Scientist: A glutamate just past the end of a strand marks this site, offering a binder both backbone hydrogen bonds and a negative charge. It belongs to a PD(D/E)XK endonuclease domain-containing protein from Halobacteria.

The target is: MKEAFQGLSEPQKKGDATEGIIKAEFLSRGIPVLVPESDNLPYDLVIDREPDLLRIQCKTASSNDDGKVRFETRSTRVKTQGYERAGYDGKIDYFAVYNPVIGETYLIPIQDAPKTGMEIRYQRTKNGQTARVNWHENYLIDTQLSGP

The starting minibinder is: PLKLHFDVTQPSGDPPEKGIDAVRATARRALRVWPNAILFIRLLDLETGELLARFRADKHGMEEQ

Co-folded model of the target and the binder:
Amino acid sequence: MKEAFQGLSEPQKKGDATEGIIKAEFLSRGIPVLVPESDNLPYDLVIDREPDLLRIQCKTASSNDDGKVRFETRSTRVKTQGYERAGYDGKIDYFAVYNPVIGETYLIPIQDAPKTGMEIRYQRTKNGQTARVNWHENYLIDTQLSGP
Amino acid sequence: PLKLHFDVTQPSGDPPEKGIDAVRATARRALRVWPNAILFIRLLDLETGELLARFRADKHGMEEQ
């Protein structure tokens, strides 16, 4: 899984690879995946989880090799005079987040996402802190899509 | 119009009509949300990734390609 990103140096190439990985994660579980041809939409994929169609924004998480990853929960749009940042509230149902360090994919409900960014921890801290931690096990695809 | 390319998988050994029914069900849900969309659909074998069938669907119906 780490090898899937070897030879990739540009953010766009990593983003395309991430979307492919995430699509495969859903398809291998028998979940239909719909891909819009347009890239001006706030979501990259739609999955069919009868009776619902769920709008998915794909993200590649970043890391400093400190047992956690982070992804941005806002978009950045380049404008003639600078940048615009916008939230995804009301526009998507989930972020699908690929953690390239350990090869895991997370499904983050939009209501769980902070306004600017979110950290997901996959290793304990040295301090043993557990309060207010978004643990990766809570966001695995199978955890999020299985019943209670 | 909105164009959606979607993939539906079918376990190896399932009857063909079950996969076609799944395609039709997903297409109907998509067209309810996006009535003017055009859907390009692939039915794939879940275990091998083999293409089993192609469909095109819109508000006027679904046809195999």
């Amino acid at each position: 899984m780490k090898e899937a990103f070897q030879g990739l140096s540009e953010p766009q190439k990593k983003g395309d690879a991430t979307e492919g990985i995430i699509k495969a994660e859903f398809l291998s579980r028998g979940i239909p995946v719909l891909v819009p041809e347009s890239d001006n939409l706030p979501y990259d994929l739609v999955i069919d989880r009868e009776p619902d169609l769920l709008r998915i924004q794909c993200k590649t998480a970043s890391s400093n090799d400190d047992g956690k990853v982070r992804f941005e929960t806002r978009s950045t749009r380049v404008k003639t005079q600078g940048y615009e940042r916008a939230g995804y509230d009301g526009k998507i149902d989930y972020f699908a987040v690929y953690n390239p360090v350990i090869g895991e994919t997370y499904l983050i409900p939009i209501q769980d996402a902070p306004k600017t960014g979110m950290e997901i921890r996959y290793q304990r801290t040295k301090n043993g802190q557990t309060a207010r931690v978004n643990w990766h096990e809570n966001y695995l695809i199978d955890t999020q899509l299985s019943g209670p | 119009p909105l164009k959606l390319h979607f993939d539906v998988t079918q376990p190896s050994g399932d009857p063909p009509e079950k996969g076609i029914d799944a395609v039709r069900a997903t297409a109907r849900r998509a067209l309810r949300v996006w009535p003017n969309a055009i859907l390009f659909i692939r039915l794939l074998d879940l275990e091998t990734g083999e293409l089993l069938a192609r469909f095109r669907a819109d508000k006027h119906g679904m046809e195999e390609q």

How do they meet?

Colleague: The binder's first strand pairs with target V33, V35 and that glutamate, E37, while its helix lies against target D48 and L53. Structures and outcomes alike are computed, with no assay behind any verdict.

Scientist: The start is our template, the design to beat. Round one gives it R42P+L46Y. R42, in the second strand, sits near the like-charged target K23, and loop residue L46 touches target S28. What happens?

Colleague: It underperforms badly in silico, with no reliable pose. Proline probably disrupts the strand, though tyrosine may share the blame.

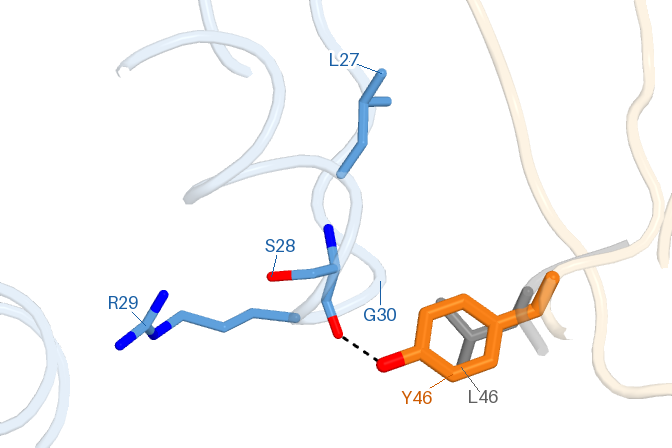
L46Y is shown near target L27 and S28, with the old side chain gray, the new one orange and target residues blue. Only one of the repeated predictions is pictured each time, with dashes for its possible hydrogen bonds; the description keeps to bonds found in a majority of the models.

Scientist: What about D7E+A30G? First-strand D7 pairs with target V33, touches target L27 and forms a salt bridge with target K23. Helical A30 grazes target L34 and L53.

Colleague: The pair is predicted to destabilize the complex, and its placement is uncertain. Glutamate keeps the charge, so I suspect glycine loosens the helix.

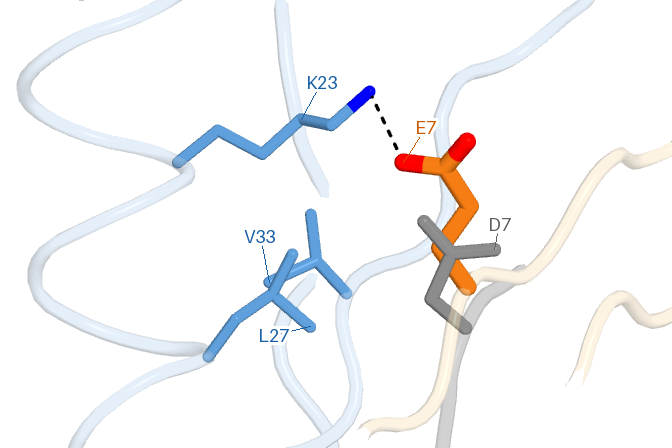
D7E is shown with target K23, L27 and V33.

Scientist: And K3S+A30G? First-strand K3 rests against target E37 and bonds to its backbone.

Colleague: This underperforms by a wide margin in silico, leaving no trustworthy pose. Serine may offer target E37 too little packing, adding to any cost of glycine.

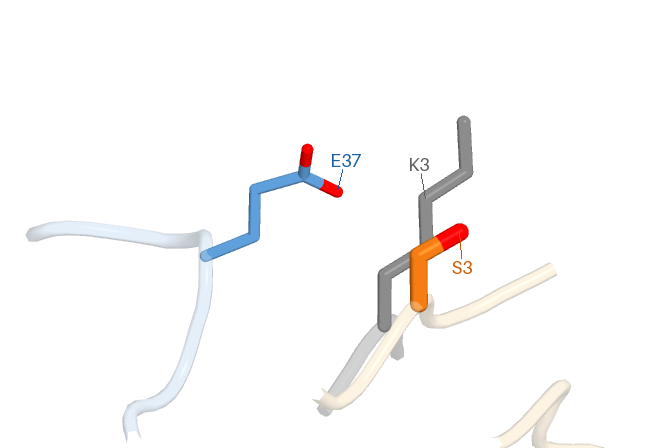
K3S appears beside target E37.

Scientist: Round four is F6P+D7P. F6 lies against target L34, and D7 pairs with target V33.

Colleague: It is predicted to destabilize the complex severely, and no clear pose emerges. Proline lacks a backbone amide hydrogen, so consecutive prolines likely break the strand pairing.

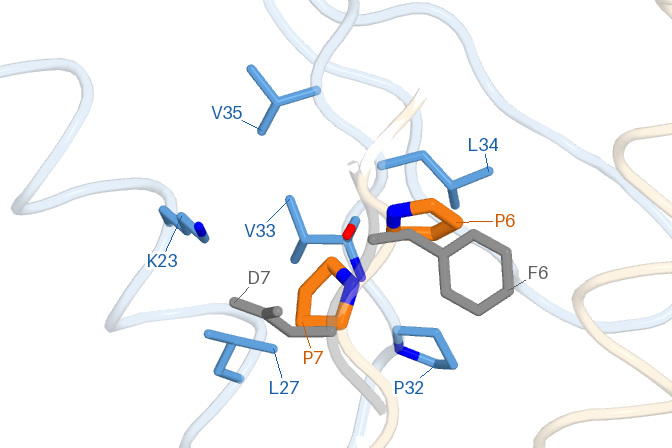
F6P+D7P is laid onto the earlier pose, beside target V33, L34 and V35.

Scientist: How does L4F+L46F fare? First-strand L4 touches target P36, and L46 meets target S28.

Colleague: It outperforms in silico and becomes the template. F4 reaches target L34 as well as P36, while F46 stays on target S28. The ring at position 4 plausibly covers more hydrophobic surface, though neither replacement is tested alone.

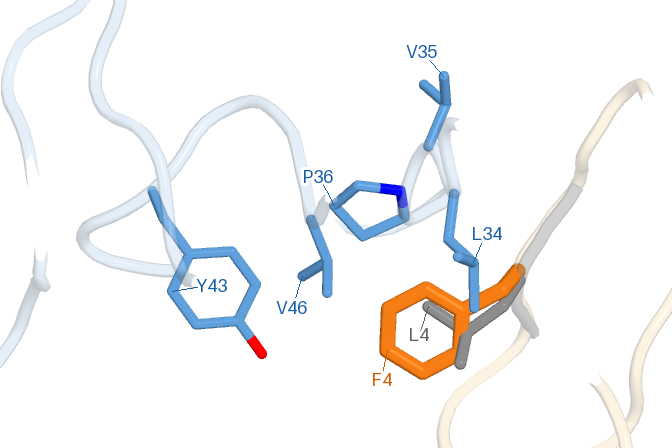
L4F is shown with target L34, P36 and Y43.

Scientist: Next is F6D+R29F. F6 covers target L34. Helical R29 touches target P51 and forms salt bridges with target D48 and E50.

Colleague: The prediction is strong destabilization, without a dependable pose. A charge against leucine and an oily ring among acids both look mismatched.

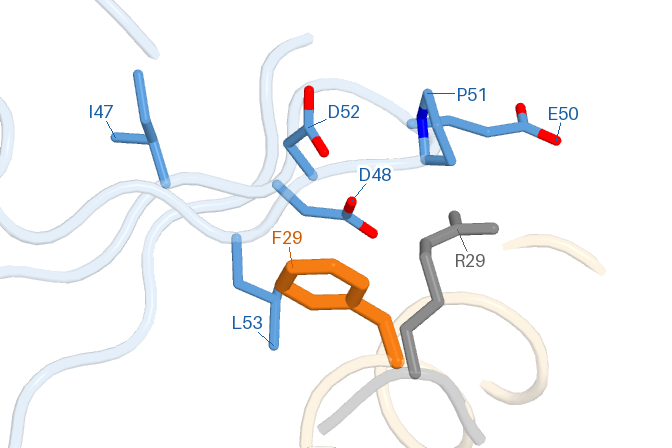
R29F is laid onto the earlier pose, near target D48, E50 and P51.

Scientist: What of K3R+F46L? K3 lies along target E37, and F46 against target S28.

Colleague: It greatly outperforms the template in silico and takes its place. R3 adds a salt bridge to target E37, and the restored L46 touches target M1 and S28. Either could help, but these contacts don't clearly explain so large a gain.

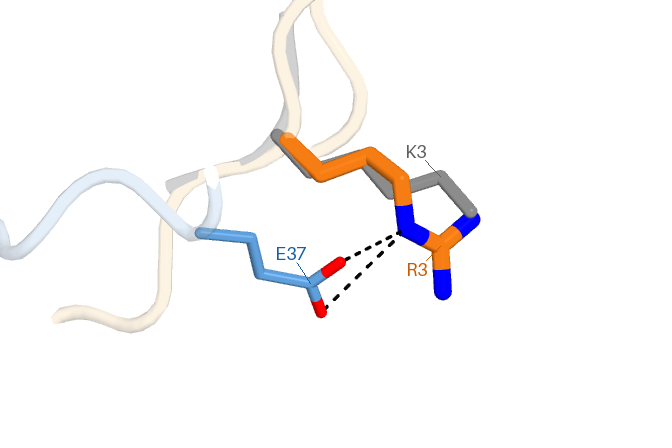
K3R is shown at target E37, with the old binder laid onto the new pose.

Scientist: Round eight is L2F+F4I. Loop residue L2 touches target L41, and F4 spans target L34 and P36.

Colleague: The prediction is essentially unchanged, so the template stays. I4 keeps only target L34, while F2 covers target P36 and L41, perhaps compensating. Binder T26 gains target L34, binder V33 leaves target L53, and R3 loses its salt bridge, which suggests that bridge is dispensable.

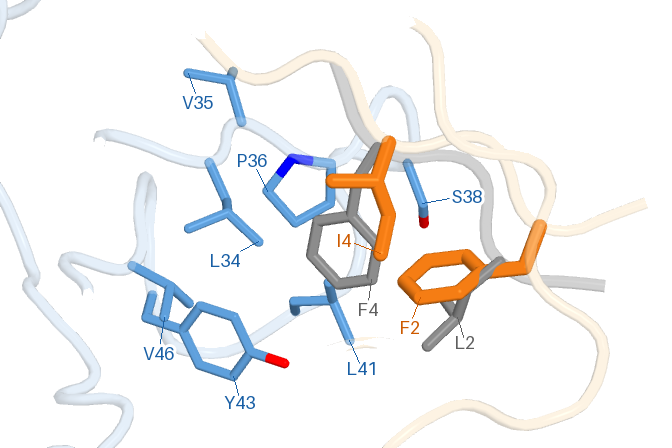
L2F+F4I appears with target L34, P36 and L41.

Scientist: And H5F+D45F? First-strand H5 pairs with target V35 and hydrogen-bonds to target E37. Second-strand D45 just brushes target F5.

Colleague: It ties in silico and isn't kept. The new ring at position 5 loses the hydrogen bond but retains backbone pairing and packing against target E37, which may suffice. F45 makes no lasting contact.

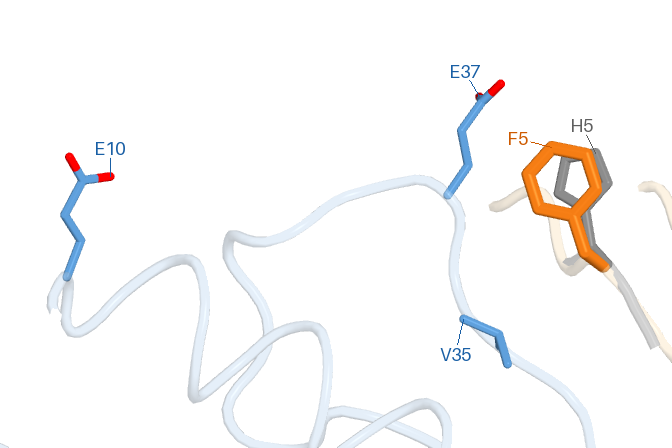
H5F is shown with target V35 and E37.

Scientist: Then comes D7T+L46Y. D7 has its salt bridge to target K23, and L46 touches target M1 and S28.

Colleague: That underperforms in silico. T7 keeps the backbone pairing and target L27 but loses target K23. Y46 leaves target M1 and hydrogen-bonds to the backbone of target S28. The lost charge pair is a plausible cause, though tyrosine may contribute.

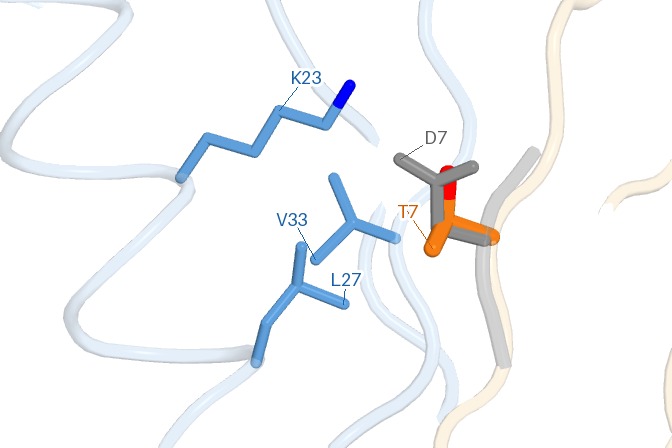
D7T appears beside target K23, L27 and V33.

Scientist: What about H5N+F40L? H5 bonds to target E37, which second-strand F40 only skims.

Colleague: The computed result is level, and the template stands. N5 gives up target E37 but still pairs with target V35, and L40 remains marginal. The backbone seems to matter most at position 5.

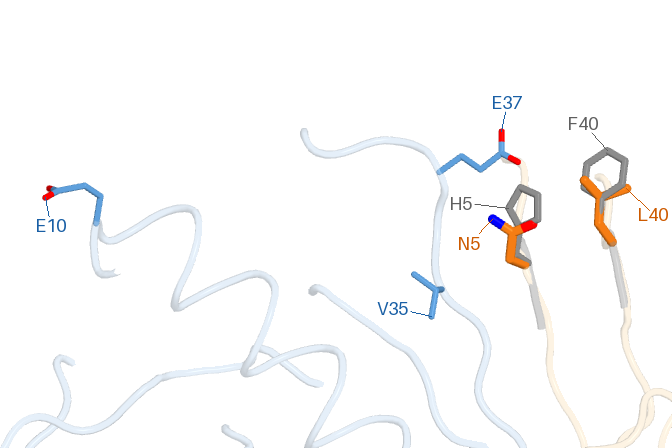
H5N+F40L is shown with target V35 and E37.

Scientist: Round twelve is W34Y+E47V, both in loops. W34 rests on target V46 and L53, while E47 scarcely reaches target M1 and A4.

Colleague: These replacements are predicted to destabilize the complex. Y34 keeps target L53 but loses target V46, and V47 has no steady partner. The smaller ring may cover this hydrophobic patch less well, although its effect isn't isolated.

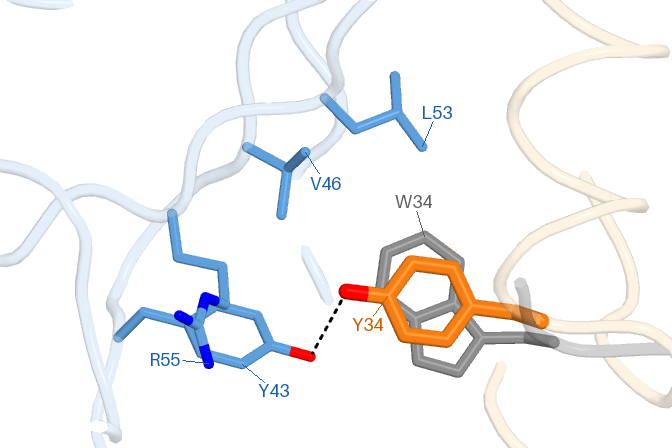
W34Y is shown near target V46 and L53.

Scientist: And R29L+F40H? R29 bridges to target D48 and E50, and F40 grazes target E37.

Colleague: In silico it underperforms heavily, with no credible pose. Leucine may sit poorly among the acids, but there are no contacts to settle the cause.

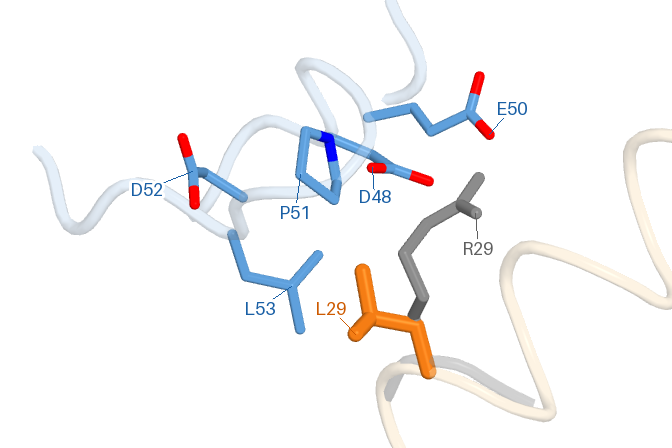
R29L is laid onto the earlier pose, beside target D48, E50 and L53.

Scientist: How about F6M+L46V? F6 sits on target L34, and L46 on target M1 and S28.

Colleague: The pair is predicted to stabilize the complex and is carried forward. M6 still touches target L34, and binder V46 keeps only target S28. Flexible methionine might fit more comfortably, but the contacts don't explain the gain.

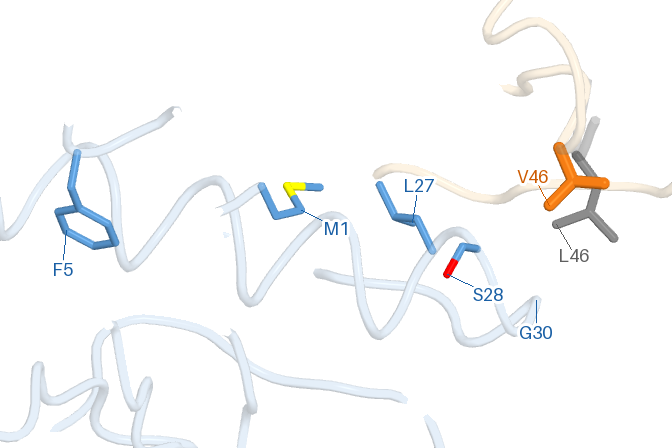
L46V appears with target M1 and S28.

Scientist: Round fifteen is R29S+F40D. R29 now touches target P51 and L53 besides bridging to the acids, and F40 still skims target E37.

Colleague: It comes out even in silico, so the template holds. S29 touches only target L53, and D40 has no persistent contact. The salt bridges appear expendable here, so the earlier losses may reflect bulky hydrophobic residues at 29, or the accompanying replacements.

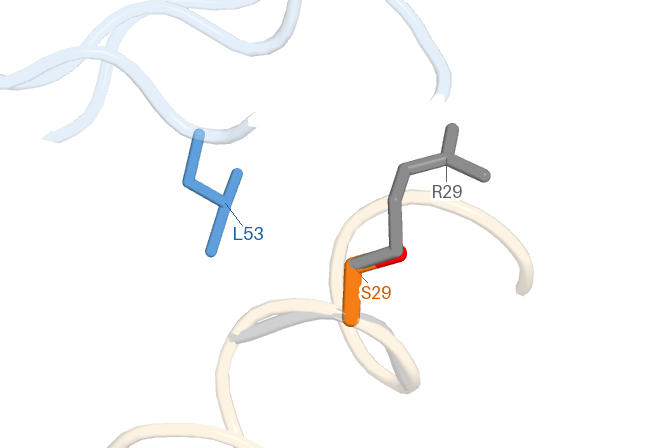
R29S is shown near target L53, with the old binder laid onto the new pose.

Scientist: What does H5N+D7E do? H5 engages target V35 and E37, and D7 target K23, L27 and V33.

Colleague: It makes little predicted difference and isn't adopted. N5 keeps only its backbone pairing, E7 preserves the salt bridge, and binder R42 is no longer close to target K23. Either acid seems to serve, which points toward glycine as the trouble in round two.

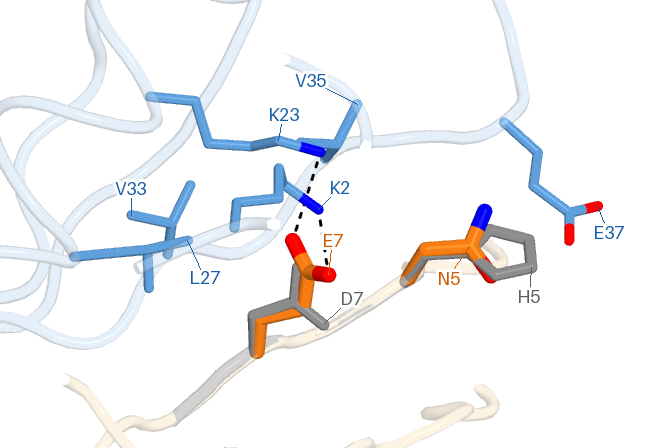
H5N+D7E is shown with target K23, V33, V35 and E37.

Scientist: And H5Y+A30V? H5 has those same partners, and A30 lightly meets target L34 and L53.

Colleague: It matches the template in silico without displacing it. Y5 retains histidine's contacts. V30 settles against both target leucines, but binder R29 and W34 lose target L53, so the changes may cancel.

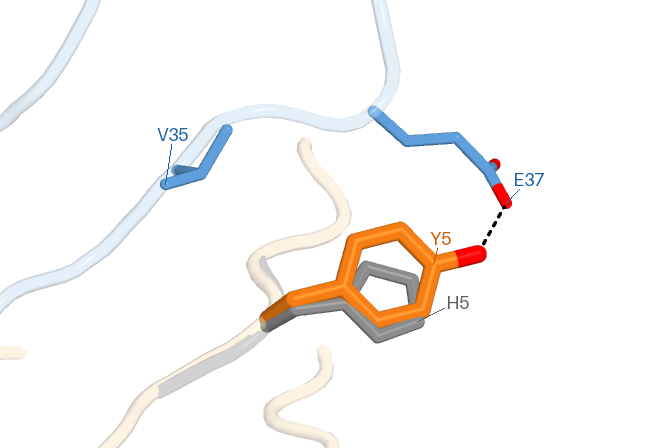
H5Y appears beside target V35 and E37.

Scientist: What about R3K+V46K? R3 has its salt bridge to target E37, and binder V46 touches target S28.

Colleague: The prediction hardly moves, and the template remains. K3 loses the salt bridge but keeps the backbone bond and packing, while K46 still meets target S28. That cautions against crediting round seven to the bridge alone.

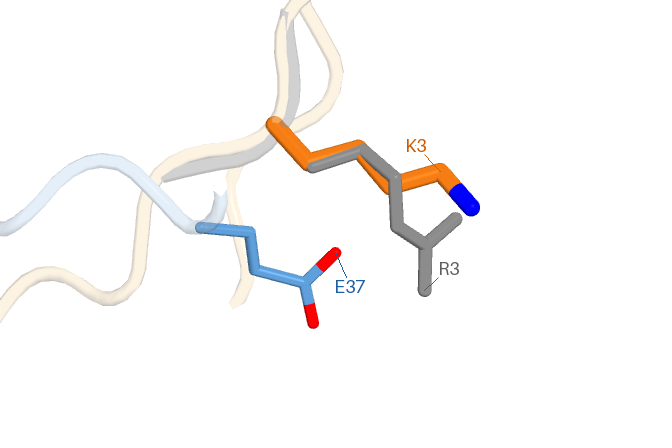
R3K is shown beside target E37.

Scientist: Which design is best overall?

Colleague: The template from round fourteen, which carries K3R+L4F+F6M+L46V and far outperforms the start in silico.

Its sequence is: PLRFHMDVTQPSGDPPEKGIDAVRATARRALRVWPNAILFIRLLDVETGELLARFRADKHGMEEQ

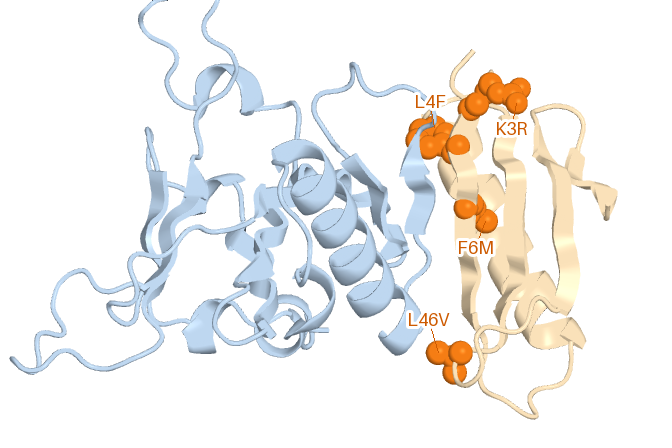
The whole final complex shows the target in pale blue and the binder in pale orange, with side chains that differ from the start as orange spheres.

Scientist: So what does this target want from a binder?

Colleague: The predictions favor an unbroken strand whose positions 3, 5 and 7 pair with target E37, V35 and V33. They favor arginine or lysine at 3, an acid at 7 facing target K23, and hydrophobic residues at 4 and 6 over target L34 and P36, with phenylalanine and methionine in the best design. Tryptophan at 34 appears to suit target V46 and L53.

Position 5 tolerates variety, as does 46, though both designs with tyrosine there lose ground. Position 29 accepts arginine or serine. The predictions disfavor designs with proline in the strands, glycine at 30, aspartate at 6 or a bulky hydrophobic residue at 29. Because the replacements come in pairs, each of these preferences remains an inference.